Substitutions in a minibinder against the flagellar protein FlgN

The target was FlgN from a Bacillota bacterium, a member of a family known as flagellar export chaperones. The sequence used may represent one domain of the protein.

Target sequence: METLNKGRLIDLLSRKLNLLNEVLAYSEEQRKLSYQDNPSKIDNLIESRAKCLEDLDKLEVVLKRSLNQMTEDCTDESGFCEKLIGLKNNIRNTLKQIIEVEKENKAKLLQERSRLQSKLQNVNQGRKGVAGYKANKGYSASGIFTDNKG

The starting design was a helical minibinder of 81 residues: DDEEDEEDDEELDEEFEELIEELEALAEKLDEDDDEEGPVSKILKKVKKLMSGDPIGRIIAFDALQKAIPLLQQLLKAKEE

The site lay mostly along the target's helices and mixed hydrophobic side chains, such as I46, L53, L109, L116 and L120, with polar and charged ones, such as Q30, R49, E102, K106 and R113. The binder met it with its first and third helices. All structures here were predicted, and every binding outcome was inferred from them without any measurement. Each variant was made from the best design so far, called the template, and compared with it. Substitutions always refer to the binder.

Variant 1. K67F was predicted to bind far worse. In the template, K67 of the third helix rested against target I46, whereas the variant could not be placed on the target with confidence. Lysine can lay its carbon chain on a hydrophobic residue while leaving its charge in water, and a rigid ring may have suited that partly polar setting poorly. The starting design remained the template.

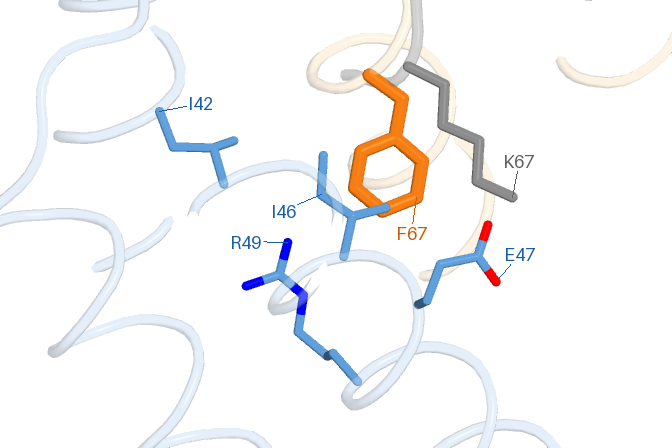
K67F is laid onto the earlier design's pose near target I42, I46, E47 and R49, with the old side chain gray, the new one orange and target residues blue. Each close-up shows one of several predicted models, with close polar atoms joined by dashes; some don't hold up in repeat predictions, and the text doesn't count them.

Variant 2. With D1L and L26M, predicted affinity fell. Binder position 1, in the terminal loop, went from having no stable partner to touching target L84. In the first helix, M26 kept leucine's contacts with target L116, Q117 and L120 and also reached R113. The added contacts did not explain the decline, which could not be assigned to either substitution, and neither was kept.

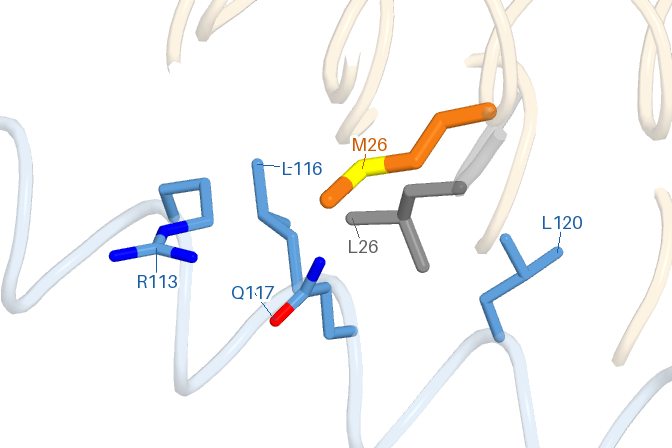
L26M is shown with target R113, L116, Q117 and L120.

Variant 3. The pair I60F and D63F, both in the third helix, was inferior by the score. F60 touched target L53 as isoleucine had. D63 had lain against target R49, A50 and L53 and formed a salt bridge with R49, while F63 gave up that bridge and extended toward V23, I98 and E102. The binder moved, its Q66 gaining a hydrogen bond to target E102 and its I59 leaving L53 and I98. Lost charge pairing and added bulk were both plausible causes, and the template stood.

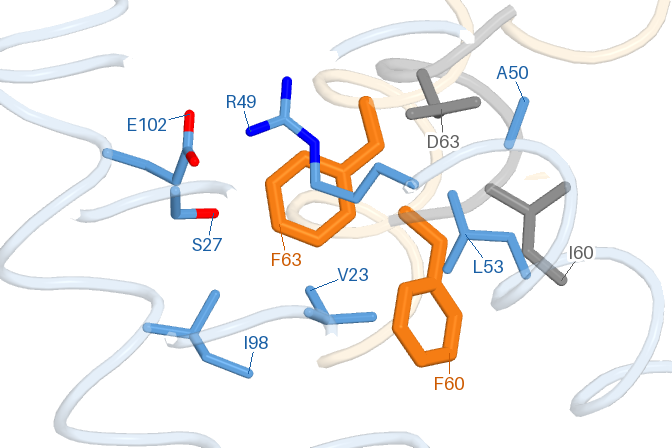
D63F and I60F are shown among target residues including V23, R49, A50, L53, I98 and E102.

Variant 4. Q66T made the design much less likely to bind, by the model. Q66, in the middle of the third helix, had hydrogen-bonded to target Q30 while lying against I46 and L109. With threonine, no reliable arrangement of the complex emerged. This lone substitution suggested that a hydroxyl on a short, branched side chain could not replace glutamine's reach and amide group. Q66 was retained.

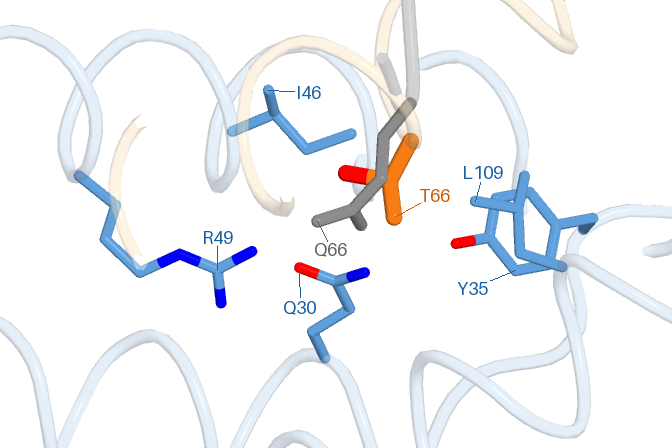
Q66T is shown with target Q30, Y35, I46, R49 and L109.

Variant 5. E22Q with L26Y was expected to be a much weaker binder. E22 had formed a salt bridge with target R113, but neutral Q22 only grazed R113 and Q117. Y26 met target L120 and N124, leaving leucine's partners L116 and Q117. The binder changed position, and its first helix also lost the E15 salt bridge to target K106 and the contacts of L23 with R113 and K29 with L120. The missing charge, the larger ring or both may have unseated the helix. The pair was discarded.

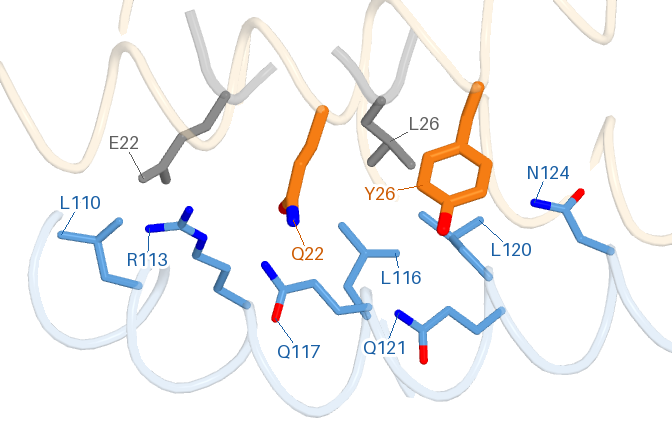
L26Y and E22Q are shown with target residues including R113, L116, Q117, L120 and N124.

Variant 6. E3D with K29Q was predicted to bind better. Binder position 3 had no lasting target contact with either acid, and Q29, later in the first helix, touched target L120 just as lysine had. The contacts therefore offered no clear explanation. Removing a positive charge may have helped near a target helix rich in lysine and arginine, but the two substitutions were never separated. Both were carried into the new template.

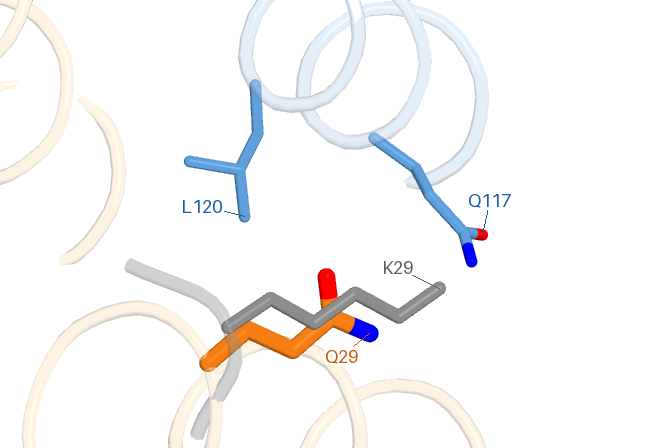
K29Q is shown beside target Q117 and L120.

Variant 7. Predicted affinity dropped sharply with Q29L and Q66V. In the template, Q29 touched target L120, and Q66 hydrogen-bonded to target Q30 and R49 as well as contacting I46 and L109. The model found no dependable placement for the variant. Valine is short and branched like threonine and cannot hydrogen-bond through its side chain, so the result agreed with variant 4, although Q29L may have contributed. Neither was adopted.

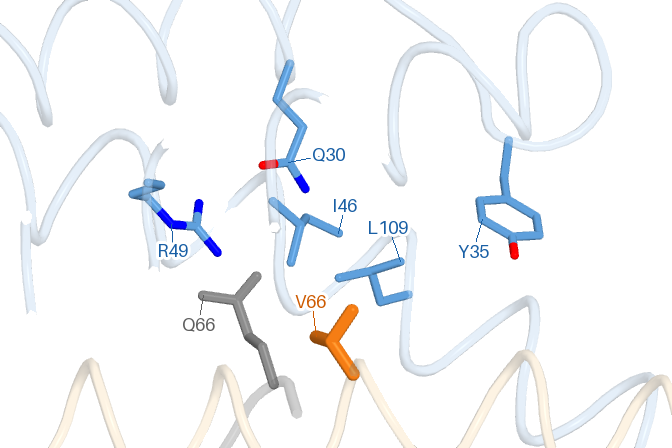
Q66V is shown with target Q30, Y35, I46, R49 and L109.

Variant 8. L19W combined with E22Y was predicted to bind worse. W19 kept leucine's contacts with target L109 and L110, but Y22 exchanged the R113 salt bridge for a contact with Q117. Further along the first helix, binder L23, L26 and L30 lost touch with target R113, L116 and L120, respectively. Gains elsewhere, including a salt bridge from binder D8 to target K103, evidently did not compensate. The two rings may have disturbed how the helix sat, and the template was unchanged.

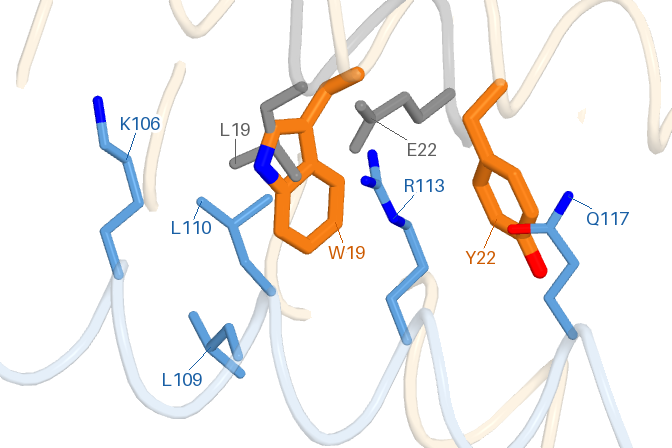
L19W and E22Y are shown with target K106, L109, L110, R113 and Q117.

Variant 9. By the score, L72I was inferior. L72, in the third helix, had only brushed target L116, and isoleucine made a fuller contact with it, so the contacts did not account for the outcome. One possibility is that isoleucine, which branches close to the backbone, suited the helix less well. Leucine stayed.

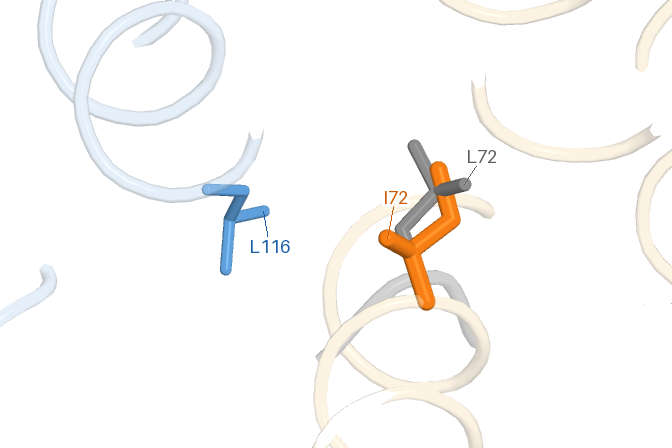
L72I is shown beside target L116.

Variant 10. I56L left predicted affinity about the same. Near the start of the third helix, isoleucine had touched target L56, E60 and L95, and leucine kept E60 and L95. Binder I59 gained a contact with target I99, and binder K79 with target L120. The position appeared to tolerate either aliphatic shape, but the template kept isoleucine.

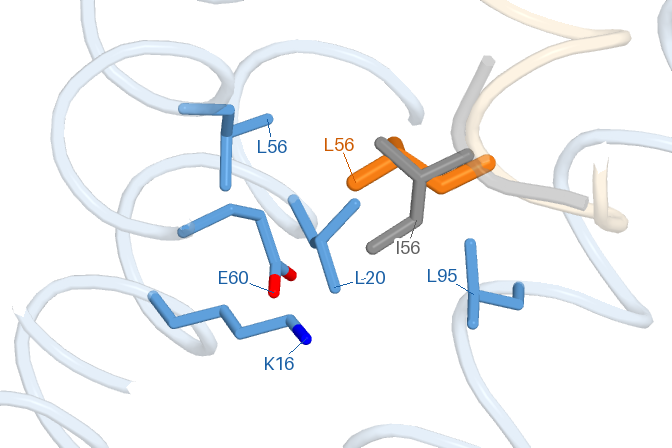
I56L is shown with target K16, L20, L56, E60 and L95.

Variant 11. E22D was expected to bind about as well as the template. The shorter acid preserved both the contact and the salt bridge with target R113, while a few contacts elsewhere came and went. Set beside variants 5 and 8, this suggested that negative charge mattered more than length here, though those variants each carried a second substitution. E22 remained in the template.

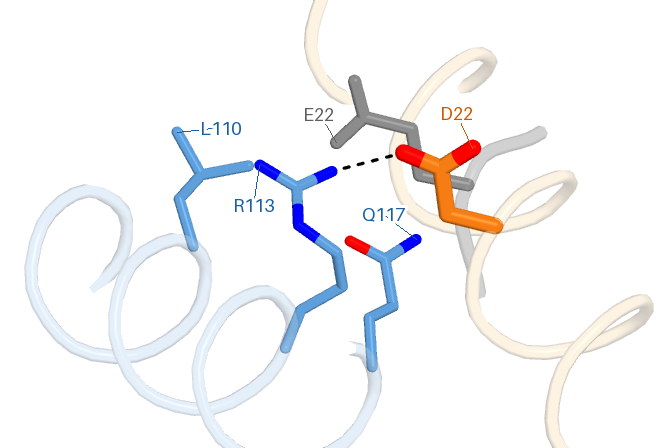
E22D is shown with target L110, R113 and Q117.

Variant 12. L26T and F62W together gave a design far less likely to bind, by the model. L26 had lain against target R113, L116 and Q117, and F62, in the third helix, against target E102, N105, K106 and L109. The variant's position on the target was too uncertain to assign contacts. Threonine offers less hydrophobic surface than leucine, and tryptophan needs more room than phenylalanine, so either could have spoiled the fit. Both were dropped.

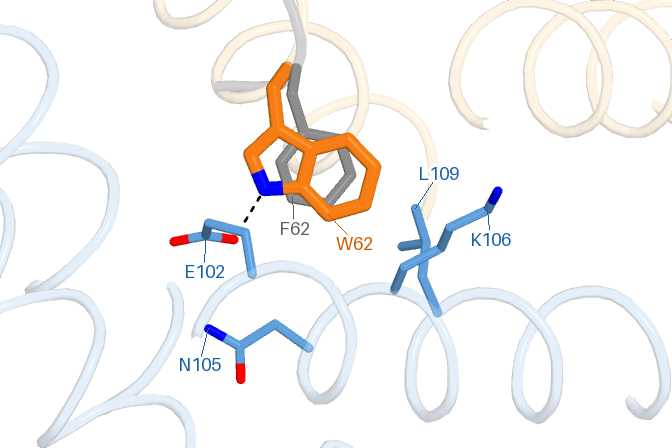
F62W is shown with target E102, N105, K106 and L109.

Variant 13. D5H with Q66R was predicted to bind much worse. Binder position 5 had no regular target partner before or after. R66 still touched target Q30, I46 and L109 and formed a salt bridge with E102, but it lost glutamine's hydrogen bonds and brought a positive charge close to R49. Binder D63 also lost contact with target A50 and L53. Every replacement tried at position 66 lacked glutamine's neutral amide, which was probably what this spot required. The template was kept.

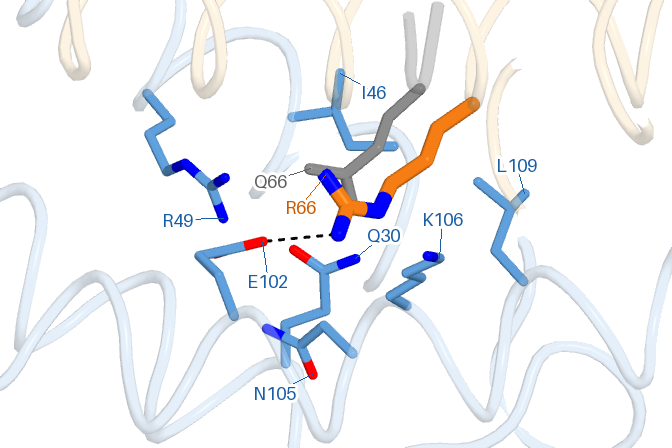
Q66R is shown among target residues including Q30, I46, R49, E102 and L109.

Variant 14. Predicted affinity rose with F16M. Phenylalanine in the first helix had made only glancing contact with target K106, whereas methionine settled against it. Binder E22 also gained a hydrogen bond to target R113 involving the backbone. A flexible, unbranched side chain may have followed the lysine's carbon chain better than a ring could. This variant became the template.

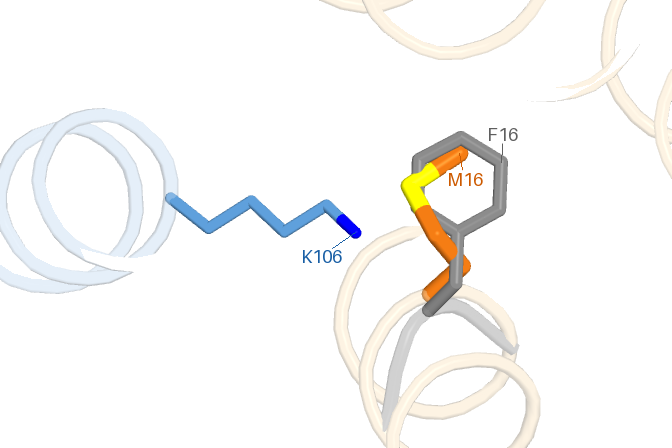
F16M is shown beside target K106.

Variant 15. L19F was expected to be a weaker binder. Leucine had touched target K106 and L110, while phenylalanine met L109, L110 and R113, and the binder shifted. Its D9 and D13 gained salt bridges to target K103 and K106, but E22 lost its backbone hydrogen bond and close packing with R113, and L23 lost contact with that arginine too. As with tryptophan in variant 8, an aromatic ring here seemed to disturb contacts further along the helix. L19 was retained.

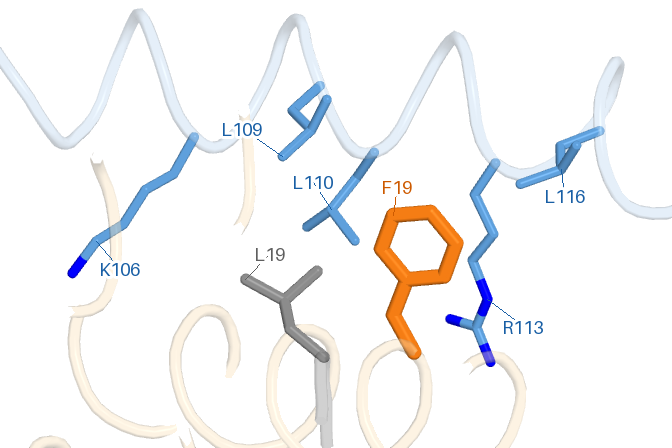
L19F is shown with target K106, L109, L110, R113 and L116.

Variant 16. The combination of E4F and K77D was far inferior by the score. Neither position had held a steady contact with the target. F4, early in the first helix, now skimmed target R92 and L95, and D77, in the third, formed a salt bridge with K119. Binder Q73 switched its hydrogen bond from target E112 to R115, L19 left target K106, and the backbone hydrogen bond between E22 and target R113 disappeared. The new contacts may have come at the expense of more useful ones, and neither substitution was kept.

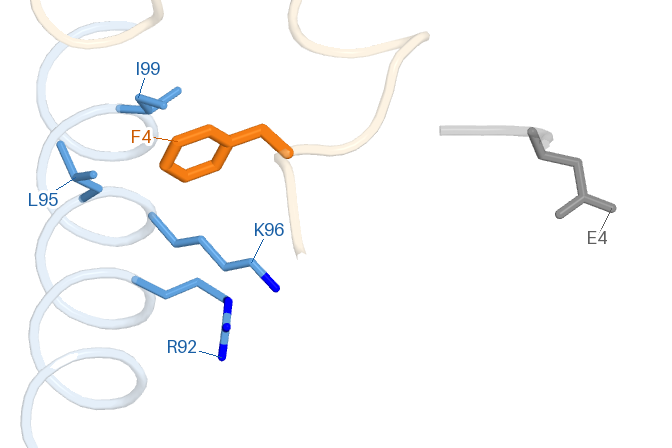
E4F is shown near target R92, L95, K96 and I99, with the old binder laid onto the new pose.

Variant 17. P70L with K77D was predicted to bind worse. In the third helix, P70 had touched target D43, and leucine added P39. D77 again paired with target K119. However, binder D63 came close to the like-charged target E102, M16 and L19 both left target K106, and E22 again lost its backbone hydrogen bond to R113. K77D was never tried alone, so its part was uncertain, but its salt bridge did not offset the losses in either variant. The template stood.

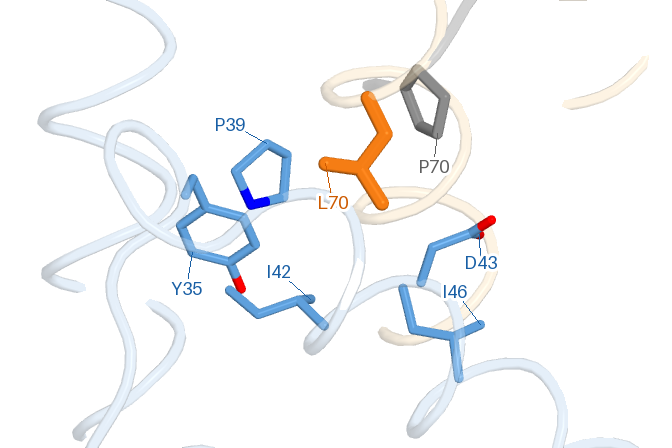
P70L is shown with target Y35, P39, I42, D43 and I46.

The best design was variant 14, which carried E3D, K29Q and F16M. It was predicted to bind far better than the starting design, and its interface was modelled with confidence.

Final sequence: DDDEDEEDDEELDEEMEELIEELEALAEQLDEDDDEEGPVSKILKKVKKLMSGDPIGRIIAFDALQKAIPLLQQLLKAKEE

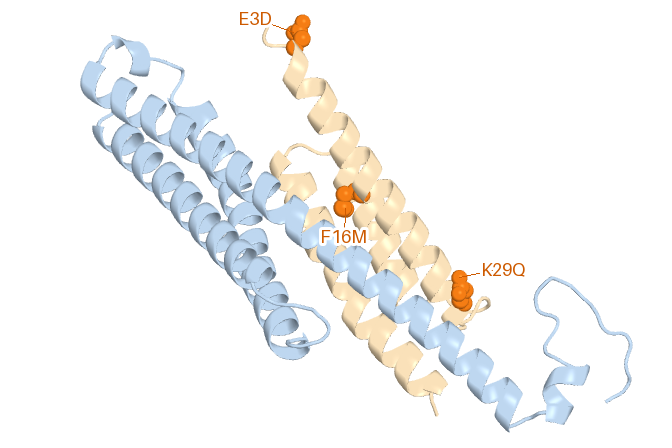
The final complex is shown with the target pale blue, the binder pale orange and the side chains that differ from the start as orange spheres.

On the binder's third helix, the predictions favored glutamine at position 66, hydrogen-bonded to target Q30 and R49, and lysine over phenylalanine at 67, beside target I46. Leucine was preferred to isoleucine at 72, while either served at 56. Paired substitutions gave less direct support for keeping I60 against target L53, F62 against target K106 and L109, and the acidic D63 beside target R49.

On the first helix, the predictions favored methionine at 16 against target K106, leucine at 19 against target L110, and an acid of either length at 22 for target R113. With less certainty, they favored leucine at 26 against target L116 and glutamine at 29 against target L120. The main things to avoid were new aromatic bulk within the interface, a short branched or positive side chain at 66, and loss of the acids facing target R49 and R113. Extra contacts and peripheral salt bridges did not raise predicted affinity when the first helix lost part of its hold on target K106 or R113.